# Side-chain requirements of a minibinder for an RloB domain-containing protein

The target was an RloB domain-containing protein from Actinomadura, and the chain used may represent a single domain of it.

Target sequence: MLIVCEGEVTEVEYFEGITRLYRAPTVKVECVGKGRDPLKTVNHALRLRENSEKAARSKRDSFLKIDHVWCVVDVDDHTTLDGALRLAKRNDVHLIVSNPCFEIWLLWHYQDFASQTNRFDLPKKLDGHIPGYSKKKAIPTGFPFGEAEHSAAKKRALCCDPQHDAPCRQGRNPSSNVWLAVEAVRGEGRKP

Starting binder, 63 residues: SEIRELLRRIIARLERILERLQEELKKADGEDAKEIRSRIWKVKRAIWHHEWALEDAERAAAQ

Modelled complex:
Amino acid sequence: MLIVCEGEVTEVEYFEGITRLYRAPTVKVECVGKGRDPLKTVNHALRLRENSEKAARSKRDSFLKIDHVWCVVDVDDHTTLDGALRLAKRNDVHLIVSNPCFEIWLLWHYQDFASQTNRFDLPKKLDGHIPGYSKKKAIPTGFPFGEAEHSAAKKRALCCDPQHDAPCRQGRNPSSNVWLAVEAVRGEGRKP
Amino acid sequence: SEIRELLRRIIARLERILERLQEELKKADGEDAKEIRSRIWKVKRAIWHHEWALEDAERAAAQ
């Protein structure tokens, strides 16, 4: 299982935390680098999958093959998101979209929130729960990764947009389908 | 116990290695940065495996 994130810090640390908690070492978490570009993210994920398939054939080891590819992106100015949605769907990539940004999914671990918002306000709202979040963009060690908090966040996401329940959809503001990727990581886990 | 203390020492050493690699990453670019990120990922996985072993040993001792 491969998860490719747009950013280097927040999303990577989040999915590493889930992977660590659920003992899923076969989950690989990668990032593209600076710049929010959904199409670049999907293209990078496709390149990594192709390289993995070449390595699996060369070494005759099917465990090197990536079975499932996930991309985690925010809503951008729509110049590349529509192309990313089409490319991901055509190539069997699970494109996960947070509207307006990933921080809506994080905020739902702490509280209800259903108002239309933007990528500048959500980090500031997180400061009330994660001191210094808007500066560091880091996932704290004590982040509530537990099943109860996940279920609450998923319920909040689906209450905001019940139709944002599958990959490769933009969704309304606010919405996120990140829970699909989290539940997939849990399925890879070996936690006793 | 001796096993749990050994695991804690291994984790502590791996965490120091991780810190050094993270500092090296700040100075690196291009292909050097990609190689350092790969080493960081391997060290993180090693830390996780030792932490899981420590958790299992702690659980067994509590029973």

The target site combined helical residues, including Glu16, Thr19 and Arg20, a loop running through Arg23 and Pro25, strand residues from Val27 to Cys31, and Glu8 in another loop. The starting binder faced it with its second helix, laying Trp41, Trp48, His49 and Trp52 against the surface amid several salt bridges. All structures and effects on binding described here came from computational prediction, and none was measured in a laboratory.

Each trial was compared with the working design, the best sequence up to that point.

## 1. R37H

With R37H, predicted affinity was neither appreciably raised nor lowered. The binder's Arg37 had formed a salt bridge with target Glu8, whereas the shorter histidine found no lasting partner. That bridge seemed dispensable in this setting, and the edit was not kept.

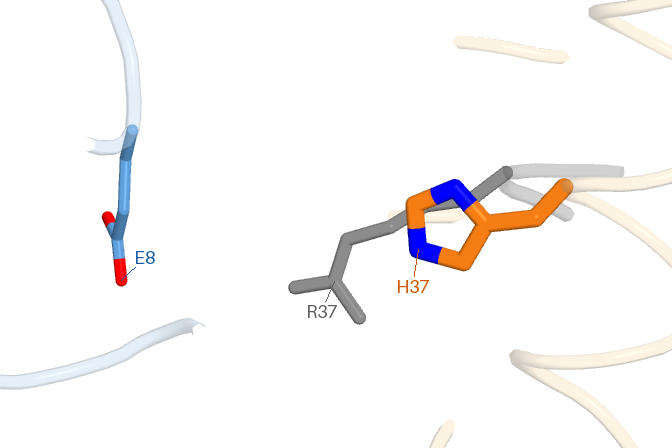
R37H beside target Glu8, with the old side chain gray, the new one orange and target residues blue. Each close-up shows one of several predicted models, with close polar atoms joined by dashes; the description keeps to bonds found in a majority of the models.

## 2. E55V

When the binder took on E55V, its predicted engagement was severely impaired. Glu55 had paired with target Arg23, and the variant could not be placed reliably on the target. Valine lacks the charge for that pairing and is less suited to a helix, either of which may have mattered.

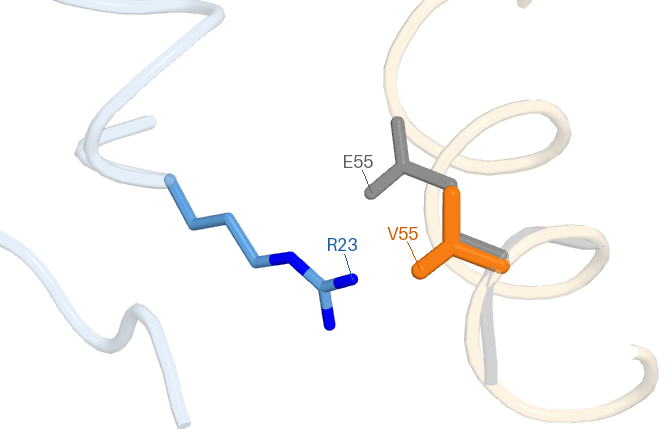
E55V near target Arg23, with the variant laid onto the earlier design's pose.

## 3. K42N

For K42N, the takeaway was that modelled binding held steady. Neither lysine nor asparagine at this position in the second helix maintained contact with the target, consistent with the indifference to charge. The starting sequence remained the working design.

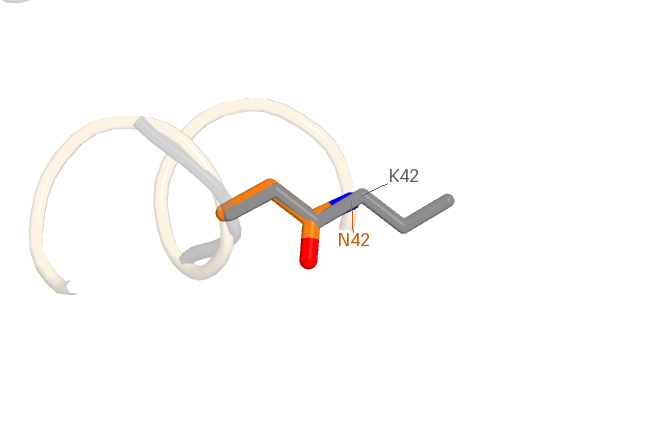
K42N, with no target residue close enough to be drawn.

## 4. E31D

The E31D variant showed approximate parity with the working design in predicted binding. The edit shortened an acidic side chain in the second helix that stayed clear of the target in both forms. It was not retained.

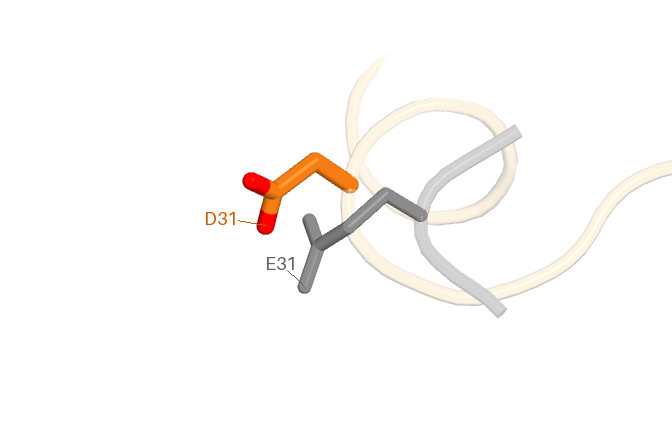
E31D, with no target residue near enough to appear.

## 5. K44D, W52F and D56Y

The outcome of K44D, W52F and D56Y together was a large loss of predicted binding, with no dependable placement of the binder. Lys44 and Asp56 had formed salt bridges with target Glu16 and Arg23, respectively. Trp52 had rested against target Arg20, Arg23 and Pro25 and hydrogen-bonded to the Arg20 backbone. The edits set acid against acid, removed the indole hydrogen-bond donor and neutralized a partner of Arg23, but their effects could not be separated.

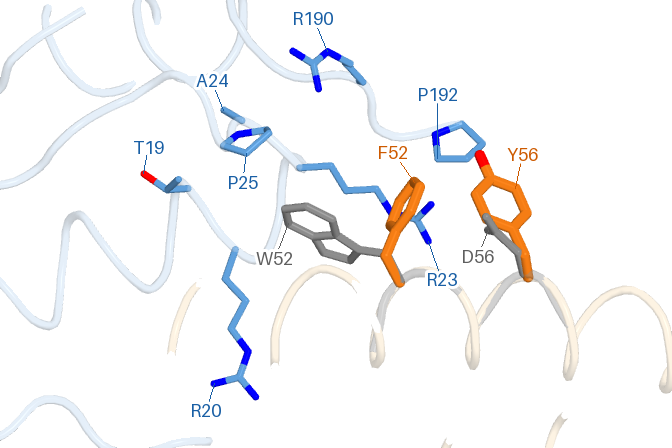
W52F and D56Y, laid onto the earlier design's pose, near target Thr19, Arg20, Arg23, Ala24, Pro25, Arg190 and Pro192.

## 6. K44R, W48D and D56Q

The computed binding call for K44R, W48D and D56Q was a large loss, and the complex became uncertain. Trp48 had covered target Glu16, Thr19 and Arg20, which a small aspartate could hardly do. Glutamine removed a charge facing target Arg23, while arginine reshaped the partner of Glu16. No single edit could be blamed.

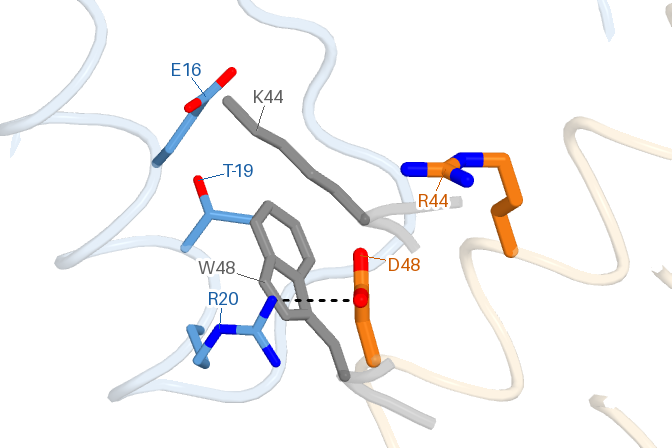
W48D and K44R with target Glu16, Thr19 and Arg20.

## 7. E51R

With E51R, predicted affinity was sharply lowered. Glu51 had formed a salt bridge with target Arg20, and no reliable binding arrangement emerged for the variant. The charge reversal probably turned attraction into repulsion.

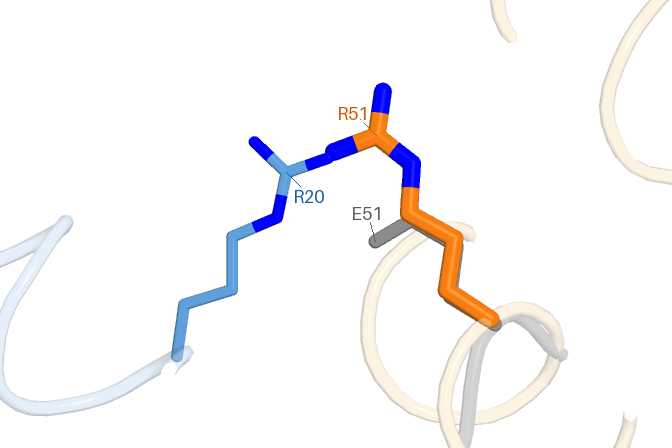
E51R near target Arg20, with the variant laid onto the earlier design's pose.

## 8. K34Q, K42N and H49M

When the binder took on K34Q, K42N and H49M, its predicted engagement was enhanced. Lys34 had lacked a steady partner, but Gln34 hydrogen-bonded to the backbone of target Val32. Asn42 now grazed target Lys28, and Met49 lay against target Pro25 as histidine had.

A neutral amide suits exposed backbone, and methionine suits a nonpolar proline ring. However, only K42N had been tried alone, to little effect, so credit could not be assigned. All three edits entered the working design.

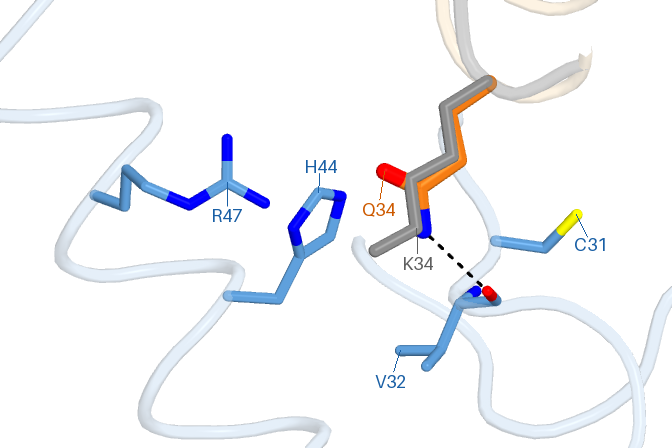
K34Q with target Cys31, Val32, His44 and Arg47, the old binder laid onto the new pose.

## 9. K44L

For K44L, the takeaway was that modelled binding deteriorated greatly. Lys44 had both lain along target Glu16 and paired with its charge, whereas leucine only brushed it. A nonpolar side chain apparently could not stand in for lysine here.

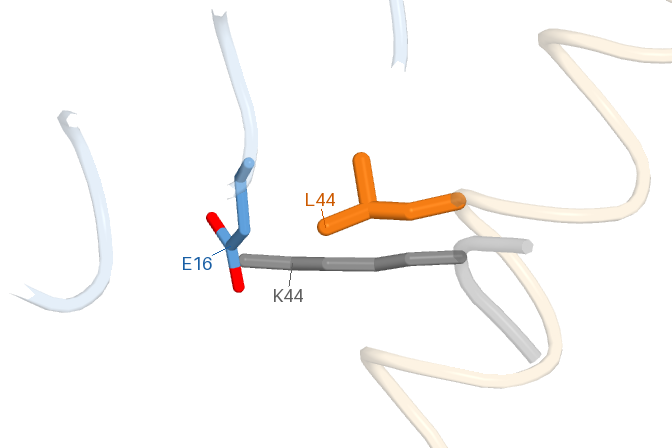
K44L beside target Glu16.

## 10. E2R

The E2R variant showed a gain in predicted binding over the working design. Position 2, in the first helix, had no steady contact with the target before or after. Elsewhere, the binder's Arg37 settled against target Glu8 and Arg45 hydrogen-bonded to the backbone of target Val27, while Trp52 lost its hydrogen bond to the target's Arg20 backbone. The contacts did not explain how this remote edit acted. It was carried forward.

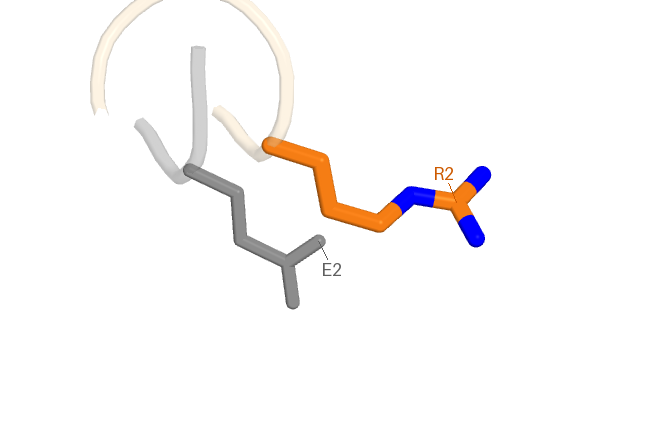
E2R, with no target residue close enough to be drawn.

## 11. G30E, R37G and W52Q

The outcome of G30E, R37G and W52Q was a large loss of predicted binding, leaving no trustworthy model of the complex. Gly30, in the binder's loop, had just reached target Lys34. Glycine at 37 removed the side chain paired with target Glu8 and may have loosened the helix. Glutamine at 52 gave up the broad ring that had covered target Arg20, Arg23 and Pro25. Any of these could have contributed.

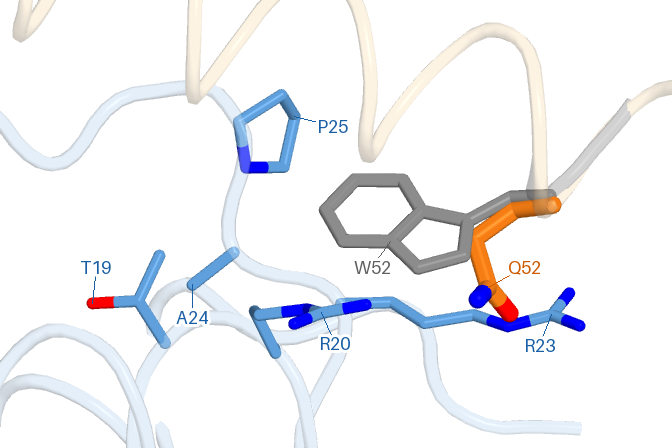
W52Q, laid onto the earlier design's pose, near target Thr19, Arg20, Arg23, Ala24 and Pro25.

## 12. S38H

The computed binding call for S38H was a loss. Ser38 had hydrogen-bonded to target Lys28 and Glu30, but histidine kept only the bond to Lys28. The binder's Trp41 lost its contact with target Thr19 and its hydrogen bond to the Val27 backbone, and Arg37 no longer lay against target Glu8. Although Trp52 regained its backbone hydrogen bond, the bulkier ring seemed to hinder close approach to the strand.

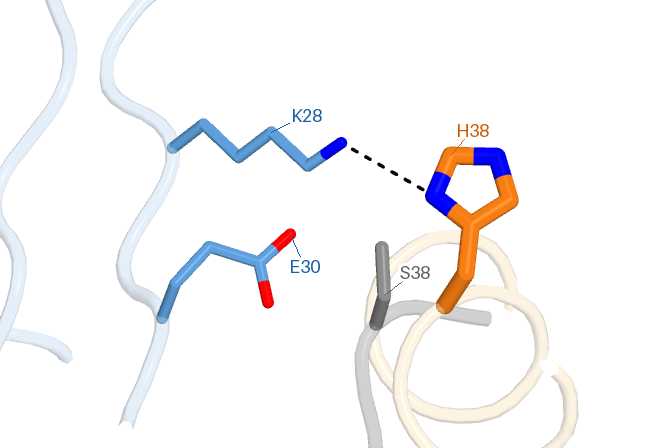
S38H with target Lys28 and Glu30.

## 13. K44R

With K44R alone, predicted affinity was greatly lowered. Arginine kept the salt bridge to target Glu16 but lost lysine's snug fit against it. The binder's Arg45 also paired with Glu16, and Trp52 recovered its backbone hydrogen bond. Further along the helix, however, Gln34 and Ser38 lost hydrogen bonds to target Val32 and Glu30, and Arg37 loosened against Glu8. Positive charge alone was evidently insufficient, perhaps because the larger group disturbed the seating of the helix.

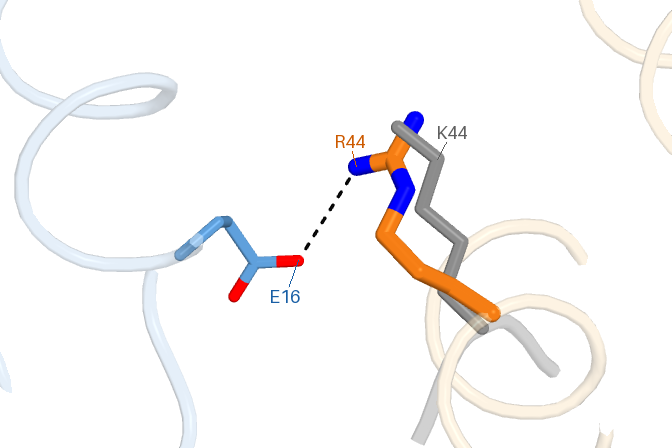
K44R beside target Glu16.

## 14. R37H

When the binder took on R37H in this background, its predicted engagement was greatly enhanced. In place of arginine's salt bridge, histidine hydrogen-bonded to target Glu8 and nestled against both Glu8 and Cys31. The binder's Trp41 gained contact with target Val12, while Trp52 drew away from target Arg20.

The same edit had made little difference in trial 1. The intervening edits may have positioned the helix so that a compact polar ring could fit here. His37 joined the working design.

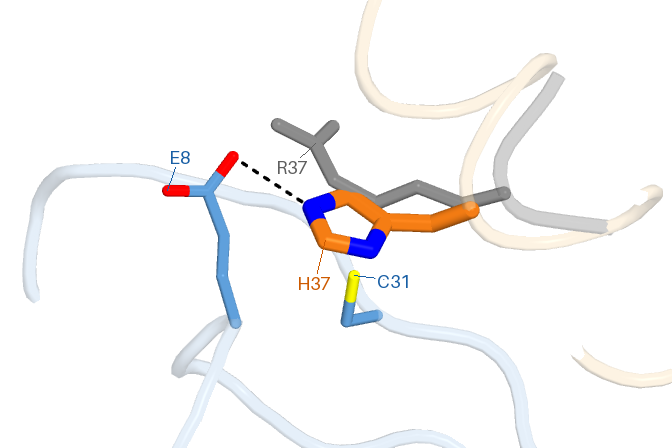
R37H with target Glu8 and Cys31.

## 15. K44R

For K44R alongside His37, the takeaway was that modelled binding again deteriorated greatly. Arginine only skimmed target Glu16, without lysine's salt bridge, and the binder shifted. Trp52 regained its contacts with target Arg20, but His37 left target Glu8 and Gln34 lost its hydrogen bond to the Val32 backbone. As in trial 13, an edit at 44 seemed to unsettle the early part of the helix.

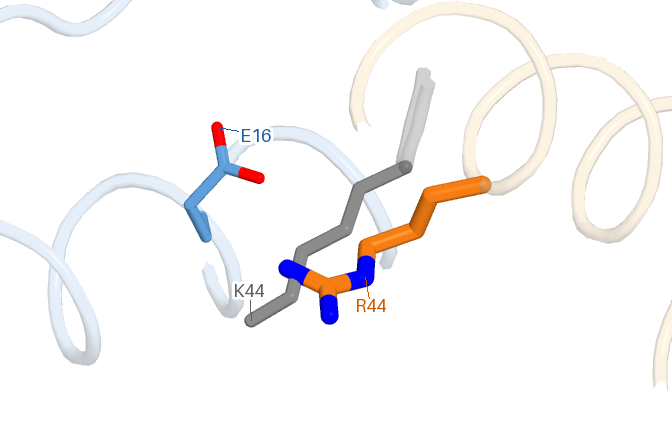
K44R near target Glu16.

## 16. A33M

The A33M variant showed approximate parity with the working design in predicted binding. Ala33 had only grazed target Glu8, and methionine made fuller contact. Added nonpolar surface against an acidic loop residue apparently offered little, and alanine was retained.

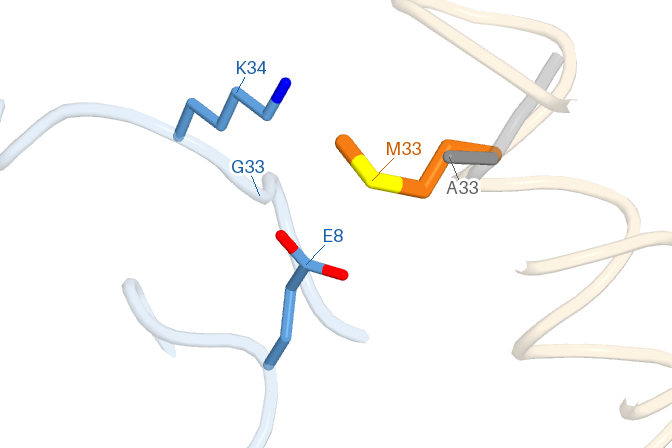
A33M with target Glu8, Gly33 and Lys34.

## 17. H37D, K44R and E55A

The outcome of H37D, K44R and E55A was a large loss of predicted binding, with no credible placement on the target. Aspartate replaced the ring against target Glu8 and Cys31 with a charge likely to repel Glu8. Alanine could not pair with target Arg23, and arginine replaced the lysine fitted to Glu16. K44R alone had already been very costly, so the other edits could not be judged.

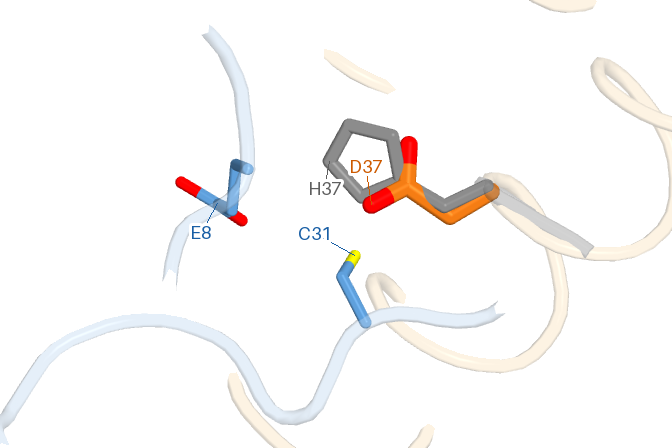
H37D near target Glu8 and Cys31, with the variant laid onto the earlier design's pose.

## 18. E51R

The computed binding call for E51R was again a large loss. Glu51 had still been paired with target Arg20, and the variant's position on the target was unresolved. The gains made elsewhere apparently could not offset this charge reversal.

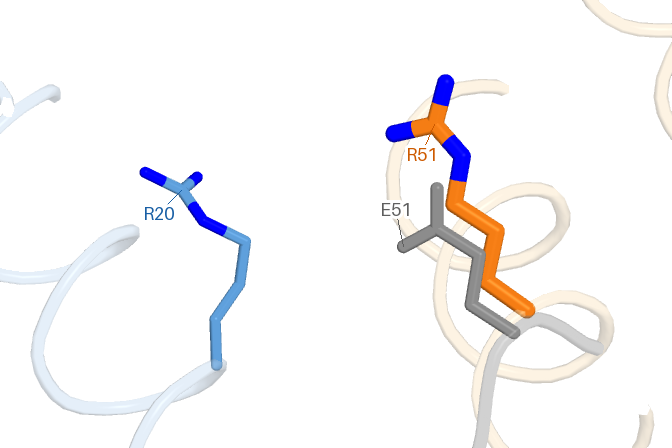
E51R beside target Arg20.

## The resulting design

The best design overall came from trial 14 and carried E2R, K34Q, R37H, K42N and H49M. Its interface was modelled with confidence, and its predicted binding far exceeded that of the starting binder.

Final sequence: SRIRELLRRIIARLERILERLQEELKKADGEDAQEIHSRIWNVKRAIWMHEWALEDAERAAAQ

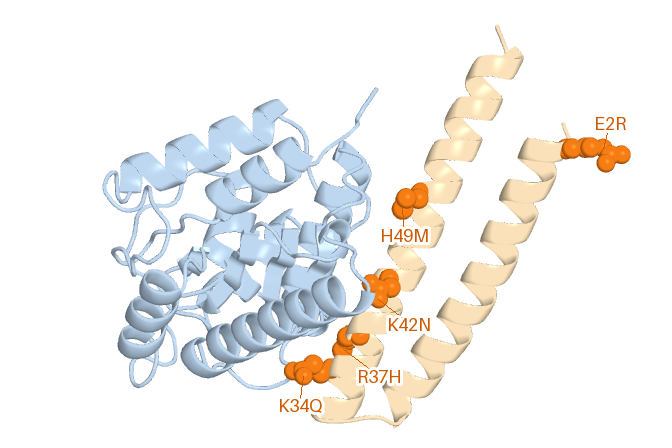
The final complex, with the target pale blue, the binder pale orange and side chains that differ from the start as orange spheres.

## What the target wants from a binder

The predictions favored specific charged partners along the binder's second helix: lysine at 44 for target Glu16, and glutamates at 51 and 55 for target Arg20 and Arg23. Asp56 also paired with Arg23 but was never changed alone.

Large nonpolar side chains covered the surface beside these pairs. Trp41 spanned the target's helix and strand, Trp48 lay over Glu16, Thr19 and Arg20, and Trp52 and Met49 met Pro25. Their individual importance was not isolated, although every variant lacking Trp48 or Trp52 fared far worse.

Toward the target's strand and the Glu8 loop, the predictions favored compact polar residues: a small serine at 38 for Lys28 and Glu30, and histidine at 37 for Glu8 and Cys31, the latter only once the earlier edits were present. Gln34 and Arg45 bonded to target backbone, and Asn42 to target Lys28. Arginine at 2 was also favored, without a direct contact to explain it.

The predictions argued against leucine or even arginine at 44, a positive charge at 51, valine at 55 and a bulky ring at 38.